The target was a NUMOD4 motif-containing HNH endonuclease from Lactobacillaceae, possibly a single domain of the protein.

Target sequence: MIEQWKNITGFAGRYQVSSFGRVRSLDMFVNGKVRHGKILTNRSRSDGYQDVLLSYNGKQYRQKVHRLVAQAFVVNPDGLKEVNHKDEDKTNNAVENLEWCTRKYNNAYHGLLSRREPSVNIRVKALFNDKQK

Starting nanobody (VHH) binder, numbered sequentially along the chain: QVQLQESGGGLVQPGGSLRLSCAASGDVPSISSVGWYRQSPGKQRELVATIFSTGSTYHVYSVKGRFTISRENAKNAWYLQMNSLKPEDTGVYYCHAYTFYEEESWGQGTQVTVSS

Predicted structure:
């Protein structure tokens, strides 16, 4: 599989996200100097998701990596609001592991109050597949 | 890892033109920018022009309007079109690539000589 890169919307083309869940800044000319782009570090949050810190107009914005990947690479014709990790590994932000979903589906898939067994998650996924469309 | 090979240098009279070429191989998708640098005898290597992965360009003041950096994506090649050449443009011209992994690669250089 070949890693693909797309612009992150809302940052004037300064950042890109890849189909493998990497984020990079692009080279730019600022105040008579070249600012070289680079691969950014994905940082782990206490809730297990990864985020990255993006800058625009002197302000900093935390962006969850799985959402950036889904927004760039996963069609969302129904306007669903959340992004699910299919393998339940919140550090696996490859596009193949991501899907748009409802909050109800996402909560049932992963469990809010207790850890669920994989067999429970398979049953929950089957219950919601047609209704989520 | 990126490898660079320059070509197109030579001897030219003042007011003449040359086109330098830089062919890249290896991990070309990792390149974030390509630039041309030059080194005159007894001087330090200096930037001439840069093209970024976005397609934006920068040319130093002394070559603005005379030199143009460009890219041909299908060939993994970059060019420096040099018009209205002056004796002060004489030097060794180097292709330089910078990567998103903060790595640099240099070509071996090509001689440009502008004299009557």
């Amino acid at each position: 599989m070949i890693e693909q890169w797309k612009n992150i919307t809302g940052f004037a083309g300064r950042y890109q996200v890849s189909s493998f869940g990497r984020v990079r800044s692009l080279d730019m000319f600022v105040n008579g100097k070249v600012r070289h782009g680079k691969i950014l570090t994905n940082r782990s949050r206490s809730d297990g998701y990864q985020d990255v810190l993006l800058s625009y107009n002197g302000k900093q914005y935390r962006q969850k990596v799985h959402r950036l990947v889904a927004q760039a690479f996963v069609v969302n014709p129904d306007g669903l609001k959340e992004v699910n990790h299919k393998d339940e590994d919140k550090t696996n932000n490859a596009v193949e592991n991501l899907e748009w979903c409802t909050r109800k589906y996402n909560n049932a898939y992963h469990g809010l109050l207790s850890r669920r067994e994989p067999s429970v998650n398979i049953r929950v996924k089957a219950l919601f597949n047609d209704k989520q469309k | 890892q990126v490898q660079l090979q320059e070509s197109g240098g030579g001897l030219v009279q003042p007011g003449g033109s040359l086109r330098l070429s830089c062919a890249a191989s290896g991990d070309v998708p990792s390149i974030s920018s390509v630039g041309w640098y030059r080194q005159s005898p007894g001087k330090q290597r200096e930037l001439v022009a840069t093209i970024f992965s976005t397609g934006s360009t920068y040319h130093v003041y002394s070559v603005k309007g005379r030199f143009t950096i460009s890219r041909e994506n299908a060939k993994n090649a970059w060019y420096l079109q040099m018009n209205s050449l002056k004796p002060e443009d004489t030097g060794v011209y180097y292709c330089h690539a910078y990567t998103f992994y903060e790595e640099e690669s240099w070509g071996q250089g090509t001689q440009v000589t502008v004299s009557s």

All structures and effects described here were predicted, and none rests on a binding measurement.

Round 1 introduced Thr54→Tyr in CDR2 of the binder, a substitution expected to enhance affinity. The starting design had no reliable placement on the target. With tyrosine, a defined complex emerged, in which the new residue lay against target loop residues Leu26 and Asp27 and hydrogen-bonded to the Asp27 backbone. A large ring with a polar tip probably offered an anchor that the short threonine could not. This design became the running best.

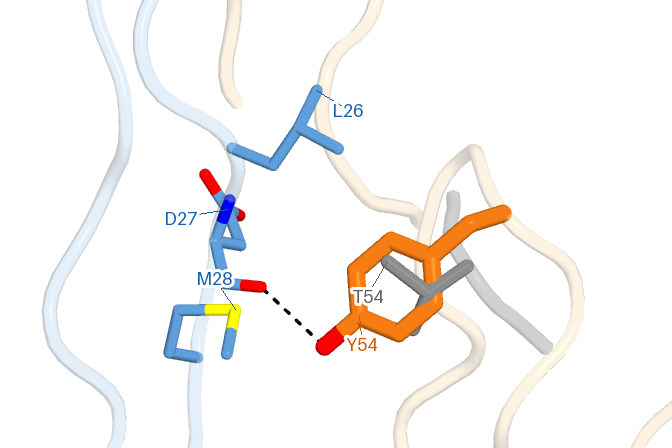
Thr54→Tyr is shown near target Leu26, Asp27 and Met28, with the old side chain in gray, the new one in orange and target residues in blue. These views use one predicted model apiece and draw its polar contacts as dashes; the description keeps to bonds found in a majority of the models.

In round 2, Tyr58→His, also in CDR2, made the modelled interaction stronger and was carried forward. Both the old and the new ring rested against Phe29, on a strand of the target. The smaller imidazole may have fitted there more comfortably, but the contacts themselves did not explain the gain.

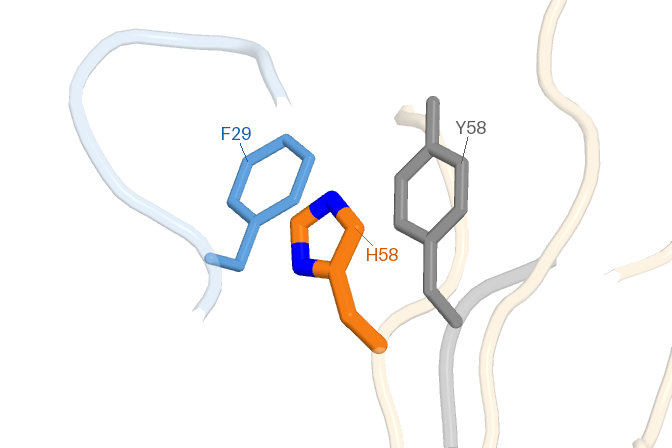
Binder Tyr58→His is shown beside target Phe29.

Round 3 tested His96→Tyr in CDR3, and the modelled interaction got weaker. The histidine had made no persistent contact with the target, and the tyrosine only grazed target His36. The extra bulk thus added little to the interface and may have disturbed neighbouring binder residues. His96 was retained.

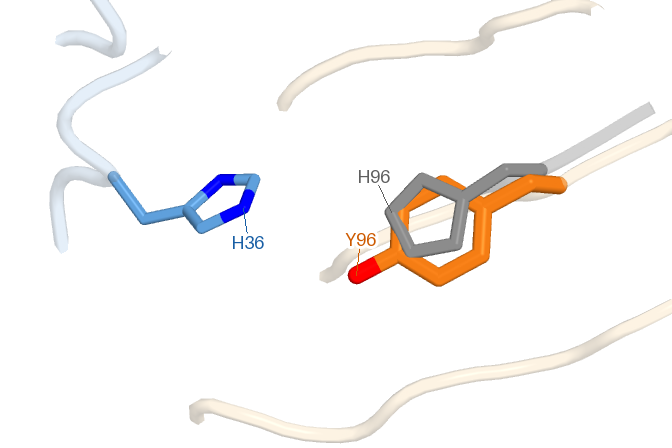
Binder His96→Tyr is shown with target His36.

Tyr101→Lys, the CDR3 substitution of round 4, was expected to reduce affinity sharply. In the running best, Tyr101 hydrogen-bonded to target Arg22 and leaned against target Ile39, whereas the lysine variant could not be placed with confidence. Lysine removed the ring and would have brought a positive charge close to an arginine, both plausible costs. The tyrosine stayed.

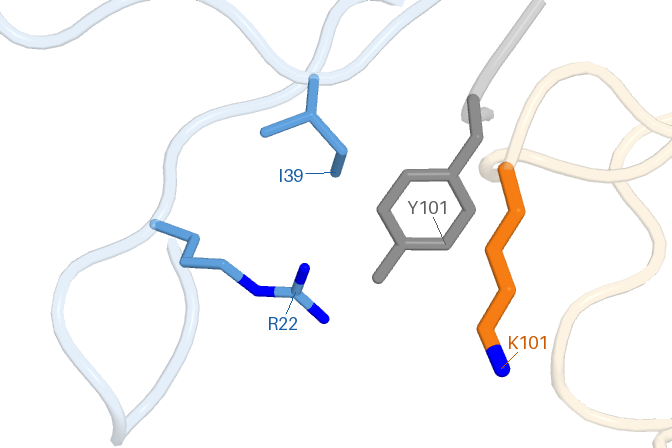
Binder Tyr101→Lys is shown with target Arg22 and Ile39.

With Phe52→His in CDR2, round 5 gave a much weaker modelled interaction. Phe52 had been nestled among target Asp27, Met28, Phe29 and Val34, and without it no dependable binding mode was found. Three of those four neighbours are hydrophobic, so a smaller, more polar ring was probably a poor match even though it remained aromatic. The substitution was dropped.

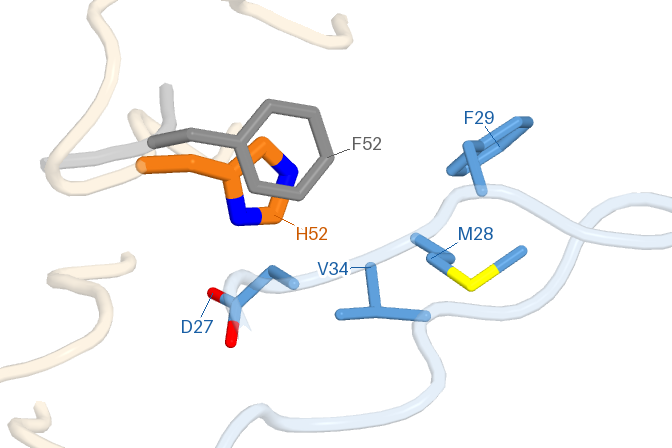
Binder Phe52→His is shown among target Asp27, Met28, Phe29 and Val34.

Round 6 returned to binder position 54 with Tyr54→Leu, for which a large loss of affinity was predicted. Tyrosine had combined contact with target Leu26 and a hydrogen bond to the target Asp27 backbone. With leucine, as with the original threonine, the placement of the binder was uncertain. Hydrophobicity alone therefore seemed insufficient, and the site appeared to need the ring, a hydroxyl with long reach, or both. Tyr54 was kept.

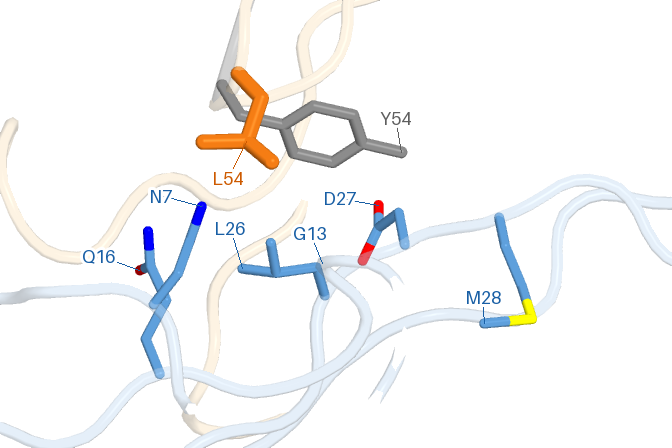
Binder Tyr54→Leu is shown with target Asn7, Gly13, Gln16, Leu26, Asp27 and Met28.

The modelled interaction became much weaker in round 7, which tested Tyr98→Arg in CDR3. Tyrosine had rested against His36 in a target loop, and arginine kept that contact while adding a hydrogen bond to the same residue. These contacts did not account for the loss, although a long, flexible cation may have been unwelcome on a surface already bearing arginine and lysine. The running best was unchanged.

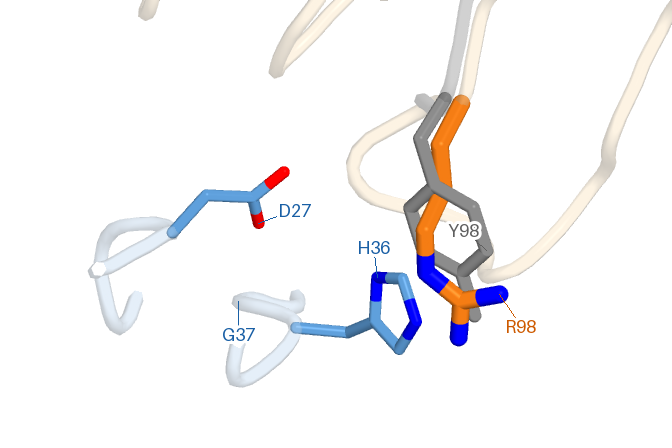
Binder Tyr98→Arg is shown near target Asp27, His36 and Gly37.

At the same position, Tyr98→His in round 8 was expected to enhance affinity. Like arginine, histidine both touched target His36 and hydrogen-bonded to it, so the bond alone could not explain the gain over tyrosine. The difference more likely lay in presenting a polar group on a compact, mostly uncharged ring. His98 joined the running best.

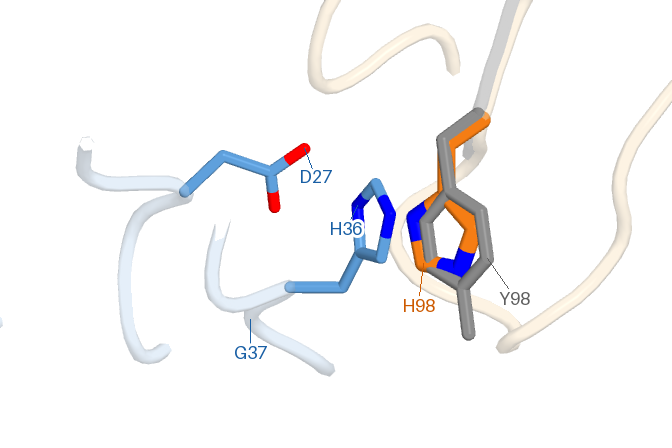
Binder Tyr98→His is shown near target Asp27, His36 and Gly37.

Round 9 examined Tyr101→Glu, and predicted affinity fell. Glutamate replaced the hydrogen bond to target Arg22 with a salt bridge but gave up the contact with target Ile39, while binder Tyr54 picked up a contact with target Asp27. The loss was milder than with lysine, consistent with an acid suiting Arg22 better than a base. Tyrosine, which served both the polar and the hydrophobic neighbour, remained in place.

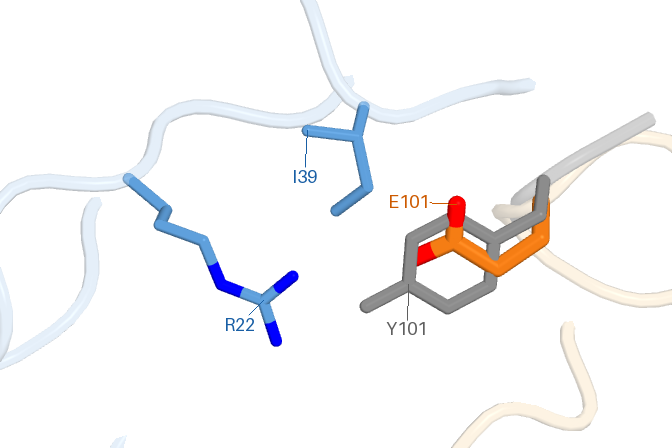
Binder Tyr101→Glu is shown with target Arg22 and Ile39.

In round 10, the CDR1 pair Ser32→His + Ser33→Asn was expected to reduce affinity greatly. Both serines had hydrogen-bonded to target Asp27, with Ser33 also sitting closely against it, and the double variant had no well-defined position on the target. Larger side chains may have crowded the aspartate, though the effect could not be assigned to either substitution. Neither was adopted.

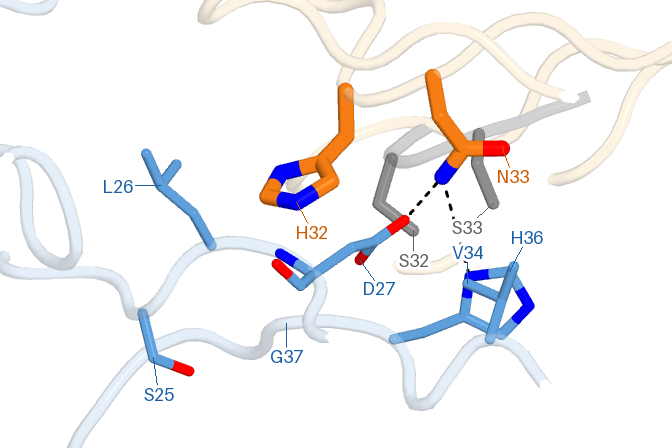
Binder Ser32→His + Ser33→Asn is shown with target Ser25, Leu26, Asp27, Val34, His36 and Gly37.

Round 11 combined Ser33→Gly in CDR1 + Ser56→Tyr in CDR2, and the modelled interaction got stronger. Gly33 lacked the serine's side-chain contact with target Asp27 but hydrogen-bonded to that residue through its own backbone. Ser56 had had no lasting partner on the target, whereas Tyr56 reached target Phe29, joining binder Phe52 and His58 around that ring. Extra room near the aspartate and additional aromatic contact were both plausible benefits, and their contributions were not separated. Both substitutions entered the running best.

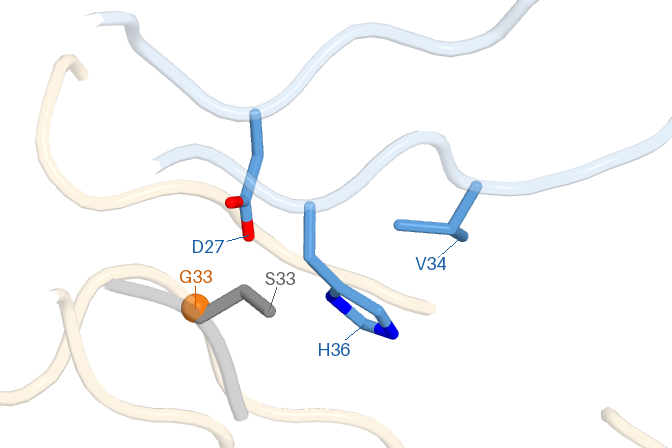
Ser33→Gly, one of the two binder substitutions, is shown near target Asp27, Val34 and His36.

Phe100→Leu, tried in CDR3 in round 12, left the modelled interaction far weaker. Phe100 had spanned target Arg24, Leu26, Lys38 and Ile39 and formed a main-chain hydrogen bond with Ile39. Leucine preserved that bond but, of the four residues, lay against only Ile39. Binder Phe52 also lost touch with target Phe29, as did binder Tyr101 with Ile39, although binder His98 gained a hydrogen bond to the target Gly37 backbone. Leucine was apparently too small to cover the site, and it was not kept.

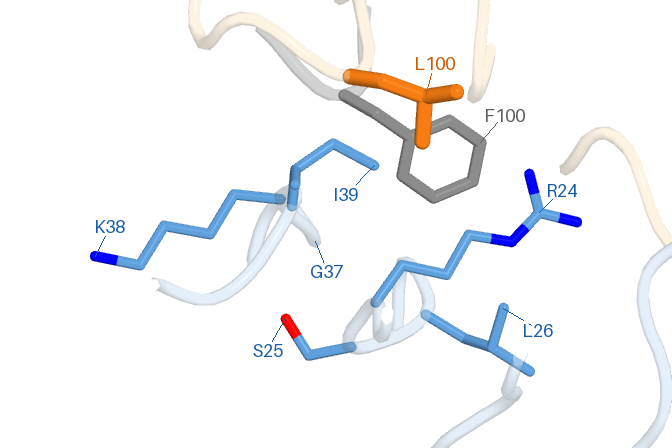
Binder Phe100→Leu is shown with target Arg24, Ser25, Leu26, Gly37, Lys38 and Ile39.

For Phe100→Gln in round 13, a steep drop in affinity was predicted. The four-residue contact of the phenylalanine gave way to a complex that could not be modelled reliably. A flexible amide was probably a poor stand-in for a flat, nonpolar ring, which can lie against both aliphatic residues and the long stems of arginine and lysine. Phe100 was retained.

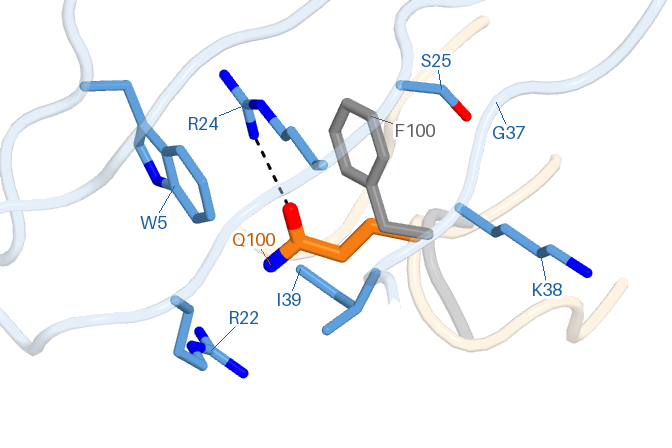
Binder Phe100→Gln is shown with target Trp5, Arg22, Arg24, Ser25, Gly37, Lys38 and Ile39.

Round 14 added a single hydroxyl through Phe52→Tyr, which was expected to reduce affinity substantially. The ring still met target Asp27, Met28 and Phe29 but no longer Val34. Binder Tyr54 also lost its hydrogen bond to the Asp27 backbone, while binder Ser53 gained one. This rearrangement suggested that the site could not take the extra length or polarity without shifting CDR2. The substitution was discarded.

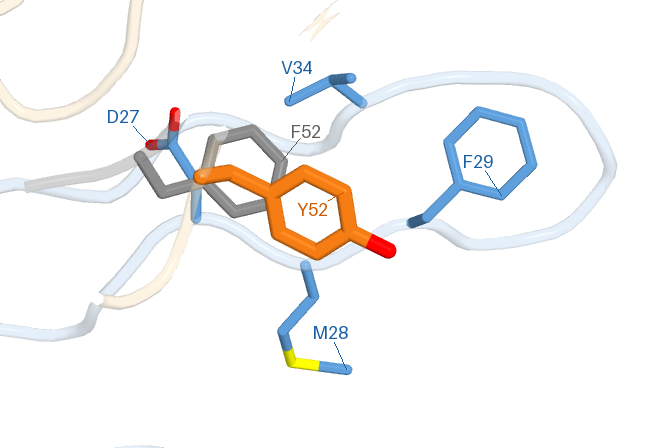
Binder Phe52→Tyr is shown among target Asp27, Met28, Phe29 and Val34.

In round 15, Phe52→Val weakened the modelled interaction markedly. Valine touched only target Asp27, giving up the phenylalanine's contacts with Met28, Phe29 and Val34. Although nonpolar, it was evidently too short to reach the hydrophobic part of the site, so size seemed to matter alongside polarity. The running best kept Phe52.

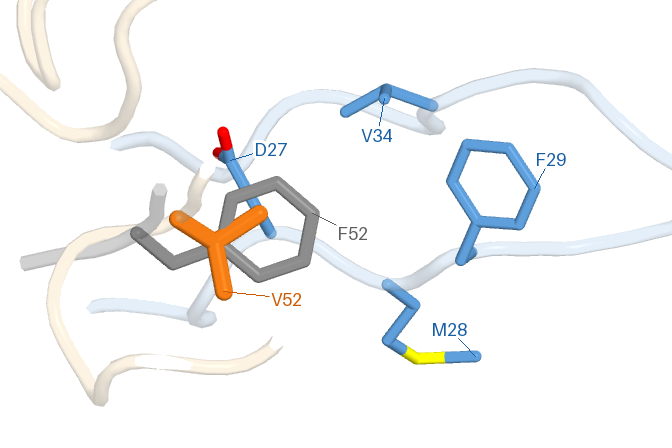
Binder Phe52→Val is shown among target Asp27, Met28, Phe29 and Val34.

Round 16 brought Phe100→Ser and a much weaker modelled interaction. Serine maintained the main-chain bond with target Ile39 and hydrogen-bonded to target Arg24, and binder His98 gained a bond to the target Gly37 backbone, as it had in the leucine variant. All of the ring's nonpolar contacts were lost, however, and the added hydrogen bonds apparently could not compensate. Serine was not carried forward.

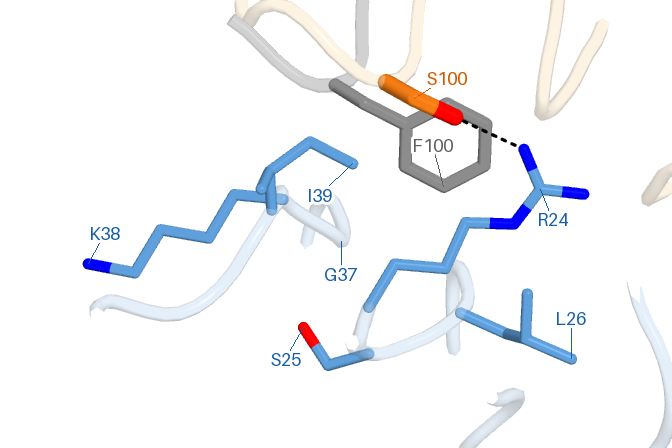
Binder Phe100→Ser is shown with target Arg24, Ser25, Leu26, Gly37, Lys38 and Ile39.

Phe52→Thr, in round 17, was expected to reduce affinity by a wide margin. Like the similarly shaped valine, threonine retained only target Asp27 of the phenylalanine's four partners, and binder Gly33 additionally lost its backbone hydrogen bond to Asp27. The ring may therefore have both filled its own site and helped hold CDR1 in position. The running best stood.

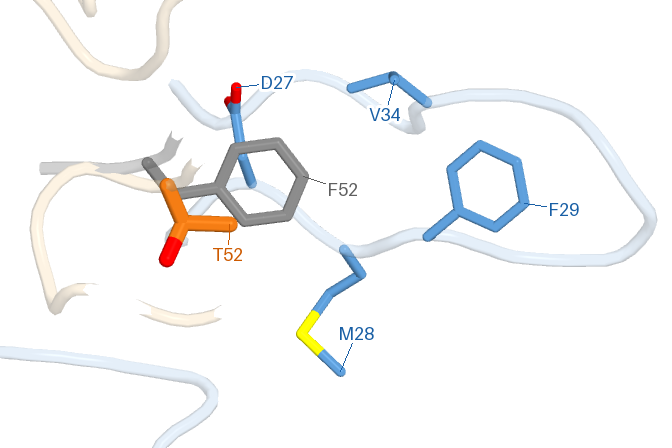
Binder Phe52→Thr is shown among target Asp27, Met28, Phe29 and Val34.

The best design overall was that of round 11, carrying Ser33→Gly + Thr54→Tyr + Ser56→Tyr + Tyr58→His + Tyr98→His. Its modelled interaction was far stronger than that of the starting nanobody, and its interface was predicted with confidence.

Final sequence: QVQLQESGGGLVQPGGSLRLSCAASGDVPSISGVGWYRQSPGKQRELVATIFSYGYTHHVYSVKGRFTISRENAKNAWYLQMNSLKPEDTGVYYCHAHTFYEEESWGQGTQVTVSS

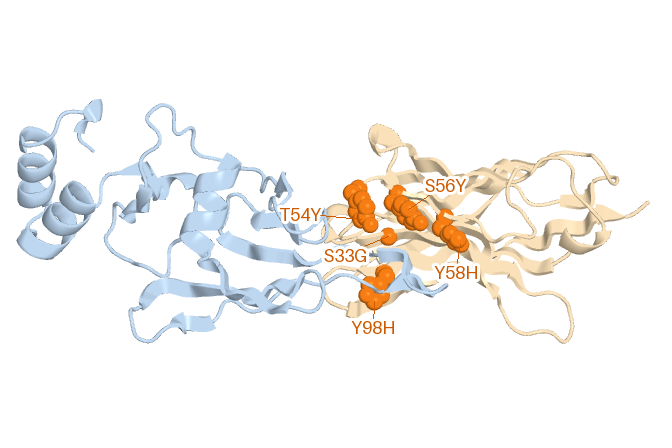
The whole final complex is shown with the target in pale blue, the binder in pale orange and the side chains that differ from the start as orange spheres.

Taken together, the predictions favored a binder built around two phenylalanines: Phe52 against target Asp27, Met28, Phe29 and Val34, and Phe100 against target Arg24, Leu26, Lys38 and Ile39, with a main-chain bond to Ile39. They favored tyrosine at binder positions 54 and 101, where a ring and a hydrogen bond could be supplied together, to Leu26 and the Asp27 backbone in the first case and to Ile39 and Arg22 in the second. Compact histidines were preferred at binder positions 58 and 98, beside target Phe29 and His36 respectively, although the hydrogen bond from His98 was not evident in the final model.

Small CDR1 residues, Ser32 and Gly33, supplied hydrogen bonds to target Asp27, and Tyr56 added a ring at target Phe29, with Gly33 and Tyr56 supported only as a pair. Binder framework Leu47 against Phe29, Thr50 against Val34 and Glu102 against Lys38 completed the interface but were not varied.

The predictions disfavored smaller or more polar replacements for either phenylalanine, even tyrosine at 52. They also argued against leucine or threonine at 54, tyrosine at 96, positive charge at 98 or 101, and enlarging positions 32 and 33 together. Where aromatic contact was traded for a hydrogen bond or a salt bridge, as with serine at 100 and glutamate at 101, predicted affinity fell.